A minibinder for structural protein P5, substitution by substitution

The starting design was a minibinder of 66 residues, its first two helices joined by a loop, and the model could not place it on its target with any confidence. That target was structural protein P5, from Gammaproteobacteria.

The target sequence was: MLHKAKQYTNLPRGIRNNNPLNIRENAGTDYQWEGERIKDDDPEFEEFTNPVYGIRAGARVLASYRRRGVVTLGDIIATWAPPTENDTESYINGVAQATGLQPYNTVEPNHYPALIAAMIRHENGIQPYSMELIRTGVALA

The binder began as: MKISEEDFREILAQARRLYRDAGGRMSSEAIVHIVLYGFGVNHASIDDMERNEVIRELAEILEAEQ

Every structure and every change in binding described here was computed, and none was measured. Each trial altered the running best binder, initially the starting design, and was compared with it.

Trial 1 made the substitution M26N, in the loop between those helices, and the modelled interface improved greatly. The binder now took up a defined position, with the asparagine hydrogen bonding to the target's E132 and T136. An amide can pair with both a carboxylate and a hydroxyl, which may have helped this particular sequence settle against the target helix. M26N was carried forward.

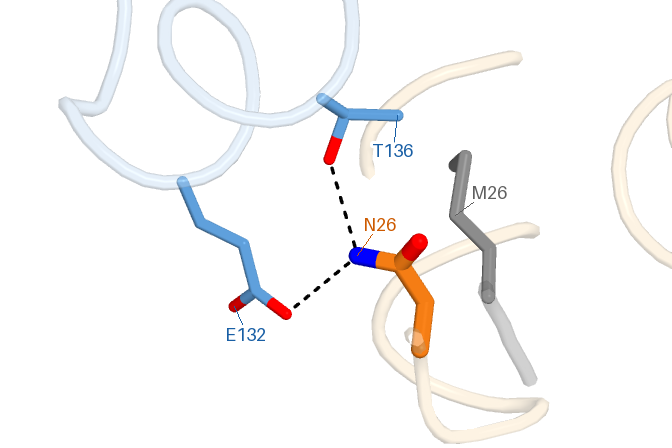
M26N is shown with the old side chain in gray, the new one in orange, and target residues E132 and T136 in blue. These views use one predicted model apiece and draw its polar contacts as dashes; the discussion ignores those that don't recur across predictions.

Trial 2, I34T in helix 2, scored far below the running best. The isoleucine had rested against the target's V52, L133 and T136, while its backbone hydrogen bonded to N50. With threonine, the binder had no reliable placement. A smaller, more polar side chain probably covered this largely hydrophobic patch too poorly.

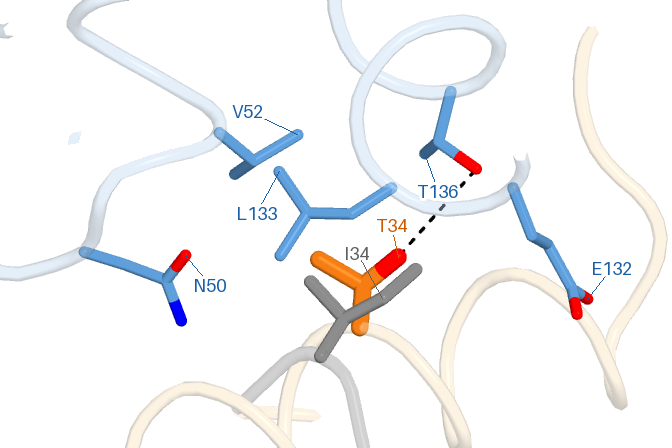
I34T is shown with target residues N50, V52, E132, L133 and T136.

Trial 3 combined D7T, G38K and A44G, and the variant was much less likely to bind, by the model. D7 in binder helix 1 had touched the target's M1, and A44, in a binder loop, had lain against the target's Y8. G38 in helix 2 had only grazed the target around N18, N50 and P51. Afterwards the binder's position was uncertain. Lysine may have been too large for the glycine's place, but the three effects could not be separated.

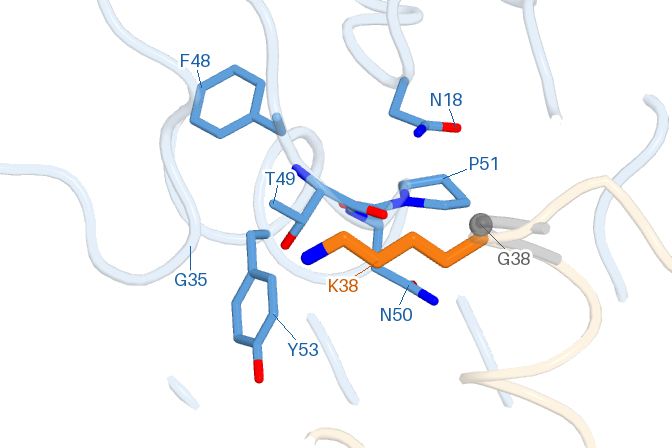
G38K is shown with the variant laid onto the earlier design's pose, near target residues including N18, T49, N50 and P51.

With A30Y in trial 4, the modelled interface deteriorated sharply. This alanine in helix 2 had just reached the target's E132, and the tyrosine variant found no convincing position. Perhaps there was no room for an aromatic ring, although so faint an original contact explained little.

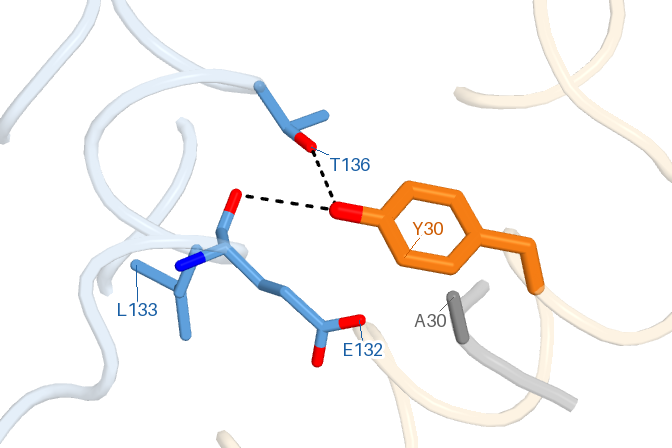
A30Y appears beside target residues E132, L133 and T136.

Trial 5 introduced V35L, also in helix 2, and scored far below the running best. The valine had hydrogen bonded to the target's N50 through its backbone, and with leucine the model could no longer place the binder reliably. Leucine offers the same backbone groups, so the contact did not explain the result. The different branching may have disturbed the binder's own packing.

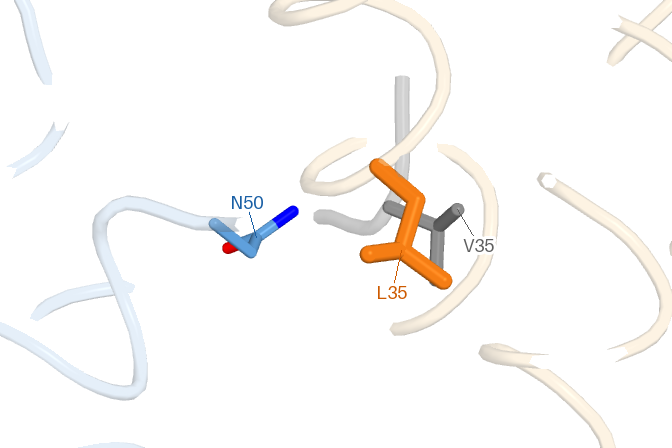
V35L is shown near the target's N50, with the variant laid onto the earlier design's pose.

In trial 6, D7F in helix 1 made the design much less likely to bind, by the model. The aspartate had leaned on the target's M1, whereas the phenylalanine found no lasting partner. The binder also shifted: its V35 lost the hydrogen bond to the target's N50, its Y37 lost one to the backbone of S130, and its H43 left the target's L11. The cost seemed to be spread well beyond the substituted site.

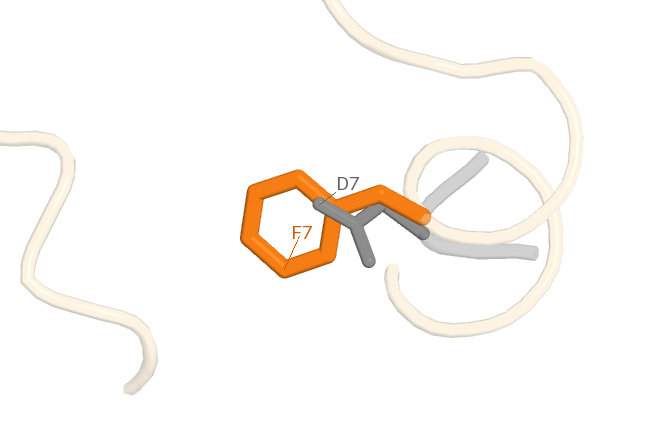
D7F is shown with the old binder laid onto the new pose and no target residue close enough to draw.

Trial 7 made Y37E in helix 2, and the modelled interface improved. The tyrosine had lain against the target's P51, Y129 and L133 and hydrogen bonded to the backbone of S130. Glutamate bonded to both the backbone and the side chain of S130 while staying against L133. The binder moved, bringing its Q14 into hydrogen bonds with the target's T49 backbone and N50, and its R17 against the target's E36. In exchange, binder residues N26 and I34 lost their hydrogen bonds to the target's T136 and N50, and binder H43 left the target's L11. Removing the bulky ring may have let helix 1 sit more favorably. Y37E joined M26N in the running best.

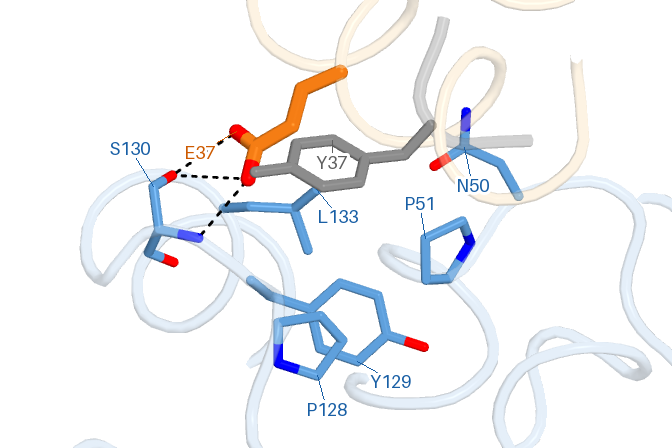
Y37E is shown among target residues N50, P51, P128, Y129, S130 and L133.

Trial 8, N42P in helix 2, scored far below the running best. The asparagine had nestled against the target's R16 and hydrogen bonded to N18 and the backbones of I15 and R16. Proline kept no steady contact, and the salt bridges from binder R17 to target E36 and from binder D21 to target R56 also disappeared. Proline lacks the side-chain amide and tends to disrupt helices, and either could have mattered.

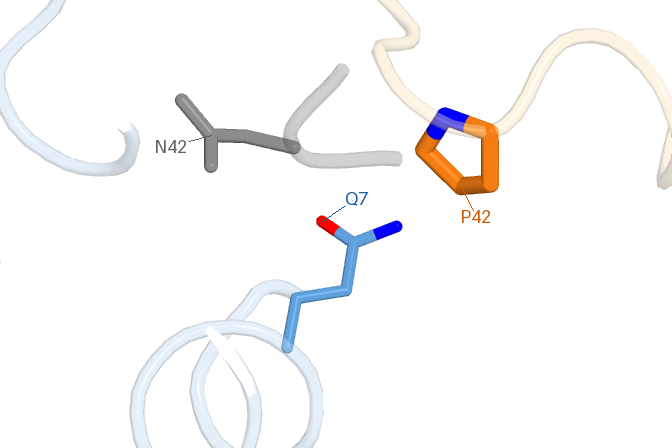
N42P is shown near the target's Q7, with the old binder laid onto the new pose.

After L18F in trial 9, the modelled interface deteriorated. This leucine in binder helix 1 had packed against the target's V52 and L140. Phenylalanine kept both, reached T136 and made a hydrogen bond from its backbone to Y53. However, the binder's R17 lost its packing and salt bridge with the target's E36, though it also escaped the like charge of R56. The larger ring apparently cost more nearby than it gained locally.

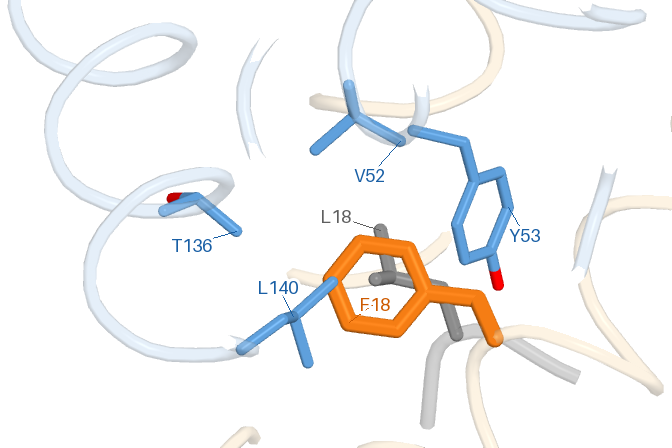
L18F appears with target residues V52, Y53, T136 and L140.

Trial 10 placed A44V in a binder loop, leaving the design about as likely to bind as before, by the model. Alanine and valine both merely brushed the target's Y8, and the binder's R17 stopped packing against the target's E36. This peripheral site seemed to tolerate a little extra bulk, and alanine stayed.

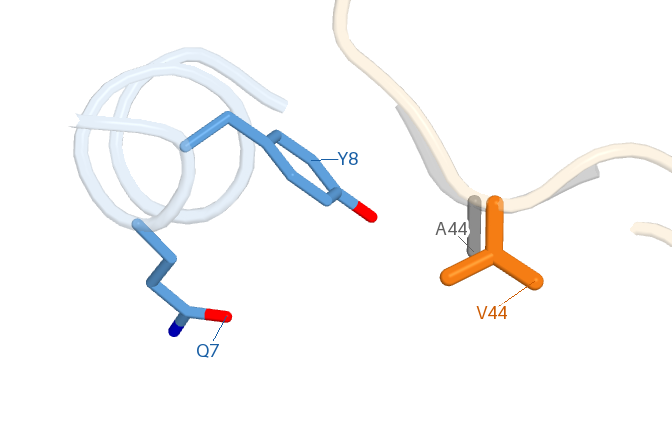
A44V is shown beside target residues Q7 and Y8.

Trial 11, E37L, scored about level with the running best. Leucine gave up the glutamate's hydrogen bonds to the target's S130 and rested on E132 instead. The binder's H33 gained a hydrogen bond to that same E132 and its V41 met the target's P128, while its N42 lost hold of the target's R16. These changes may have balanced, suggesting that the bonds to S130 were replaceable. Glutamate was retained.

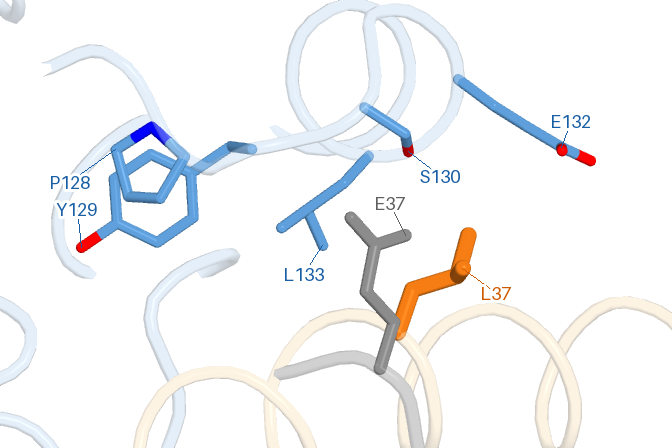
E37L is shown with target residues P128, Y129, S130, E132 and L133.

Trial 12 brought together N26M, H33R and G40L, and the variant scored above the running best. By now the loop asparagine had only a glancing contact with the target's T136, and the restored methionine packed against it. Positions 33 and 40 in helix 2 had no consistent target contact before or after, and the binder's L18 came away from the target's V52. Better loop packing might have helped, as might a helix steadied by leucine in place of glycine, but no substitution could be credited alone. All three were carried forward.

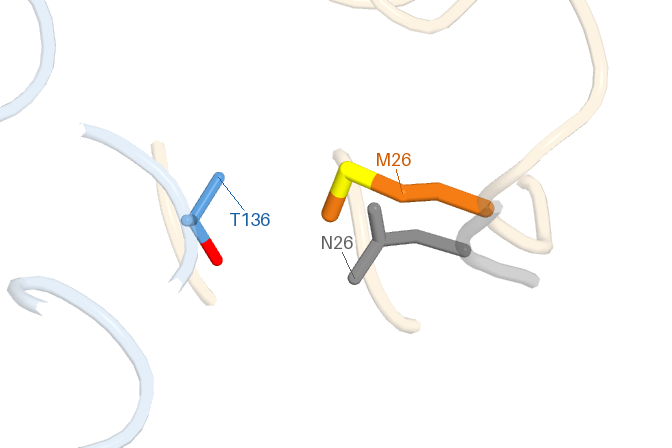
N26M is shown next to the target's T136.

In trial 13, G38F left the design far less likely to bind, by the model. The glycine had sat lightly against the target's N18, N50, P51 and L133. Phenylalanine pressed on Y8, N18 and P51, with its backbone hydrogen bonded to Y8, and the binder shifted. Its R33 reached the target's E132, but its L18, V35 and V41 lost their respective target partners L140, N50 and Y129. The ring probably wedged helix 2 out of place.

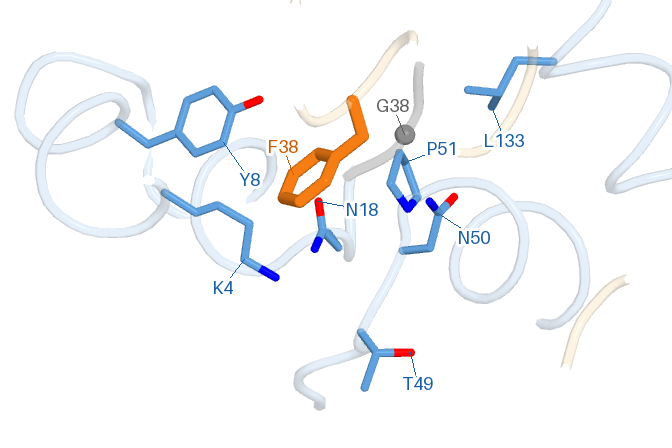
G38F appears among target residues including Y8, N18, N50, P51 and L133.

Trial 14 made G38N, and the modelled interface deteriorated severely. Asparagine lay against the target's P51, and the binder again moved. In its first helix, Q14 and L18 stopped packing against the target's T49 and L140, and D21 lost its salt bridge to the target's R56. Even a modest polar side chain seemed too much where glycine had allowed a close approach.

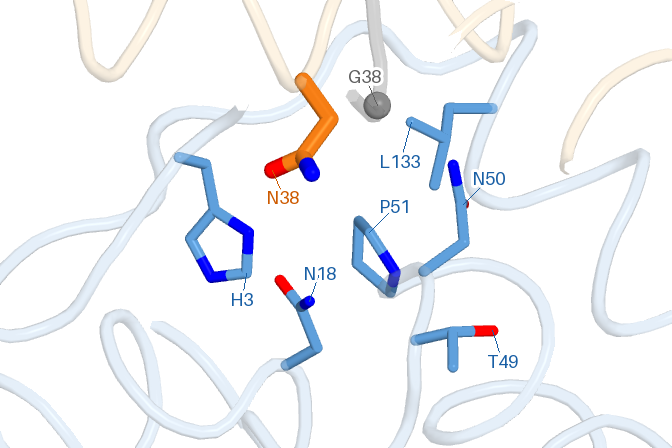
G38N is shown with target residues H3, N18, T49, N50, P51 and L133.

Trial 15 combined R33S, L40F and N42P and scored below the running best. Binder positions 33 and 40 still had no steady partners. Proline exchanged the asparagine's hydrogen bonds for nonpolar contact with the target's L11, I15 and P128, and the binder's D7 gained a salt bridge to the target's K4. Given trial 8, proline was the likeliest cause, though the other substitutions may have contributed.

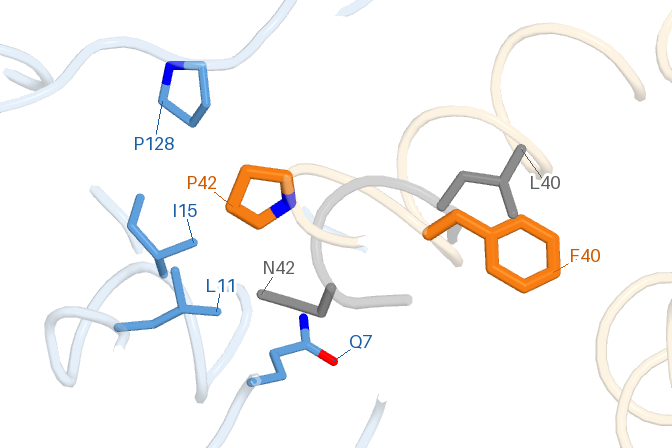
N42P and L40F are shown with target residues Q7, L11, I15 and P128, the old binder laid onto the new pose.

With L18D, A22W and G38L in trial 16, the design was much less likely to bind, by the model. The binder's L18 had packed against the target's L140 and hydrogen bonded through its backbone to Y53. Its A22 had skimmed L140, and its G38 the target surface around P51. The variant had no dependable placement. A charge beside a hydrophobic residue, a bulky tryptophan and the loss of glycine were all plausible causes.

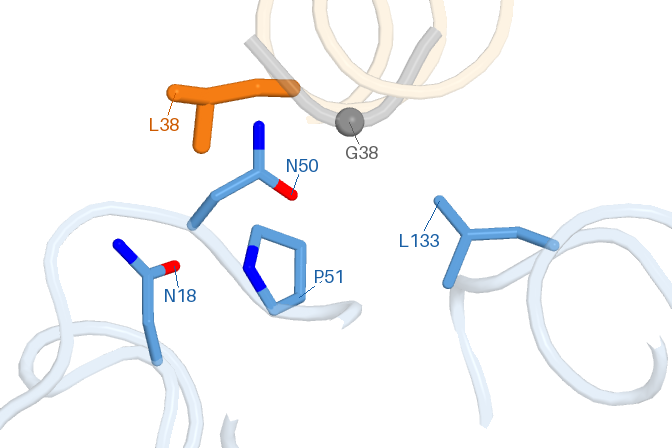
G38L is shown with target residues N18, N50, P51 and L133.

Trial 17, M26Q, left the modelled interface about as good as before. Glutamine hydrogen bonded to the target's T136, where methionine had packed. The binder's L18 gained contact with the target's V52 and T136, while its D21 stopped resting on the target's Y53. Threonine has both a hydroxyl and a methyl group, which may be why either partner served. Methionine stayed.

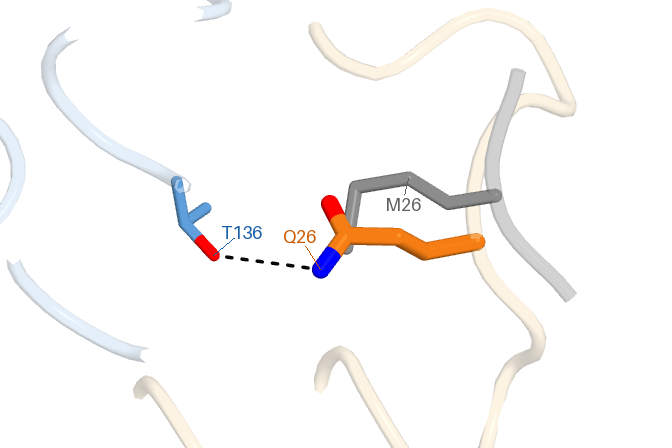
M26Q appears beside the target's T136.

Trial 18 introduced R17T, A22E and E37R, and the modelled interface deteriorated. Threonine scarcely reached the target's Y53, on which the binder's R17 had rested, and the new glutamate lay against the target's hydrophobic L140. Arginine at position 37 traded contacts with the target's S130 and L133 for a salt bridge to E132. The binder's V41 gained the target's P128, but its R25 lost a hydrogen bond to the backbone of the target's A139. The decline could not be assigned to any one substitution.

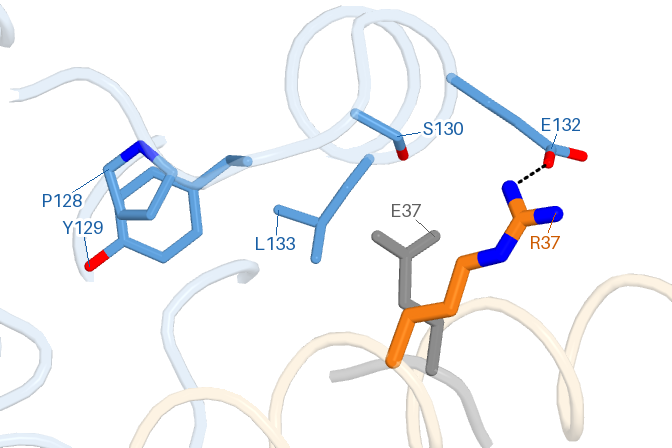
E37R is shown with target residues P128, Y129, S130, E132 and L133.

The overall best was the design from trial 12, which scored far above the start and had a confidently predicted interface. It differed from the start by H33R, Y37E and G40L, since position 26 had returned to methionine.

Its sequence was: MKISEEDFREILAQARRLYRDAGGRMSSEAIVRIVLEGFLVNHASIDDMERNEVIRELAEILEAEQ

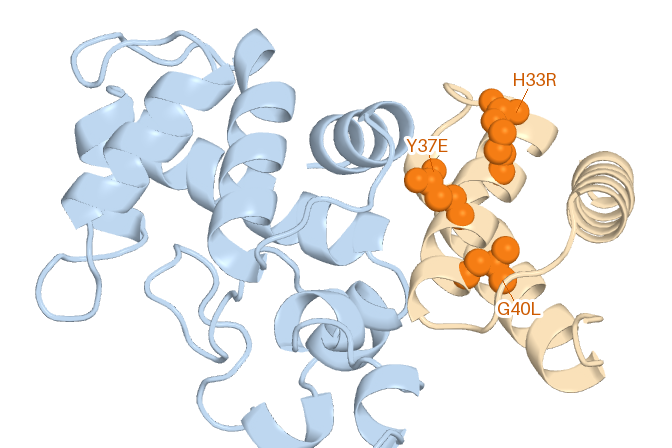
The whole final complex is shown with the target in pale blue, the binder in pale orange, and the side chains that differ from the start as orange spheres.

Against this target, the predictions favored a hydrophobic center with polar contacts around it. The binder's I34 covered the target's V52, L133 and T136, and its L18 met the target's L140, with aliphatic side chains preferred at both. Asparagine was favored at binder position 42, where it hydrogen bonded to the target's I15, R16 and N18. Valines at binder positions 35 and 41 met the target's N50 and Y129, the first through its backbone. The binder's polar Q14, R17, D21 and R25 engaged the target's T49, N50, Y53, R56 and A139, although none was varied alone.

There was some freedom at binder position 37, where glutamate scored above tyrosine and leucine about matched glutamate, and at position 26, where methionine and glutamine served similarly in the final setting. The predictions favored keeping alanine at 30 and, most consistently, glycine at 38. They argued against aromatic rings at binder positions 7, 18 and 30, threonine at 34, leucine at 35, proline at 42, and every side chain tried at 38, even when it made new contacts of its own.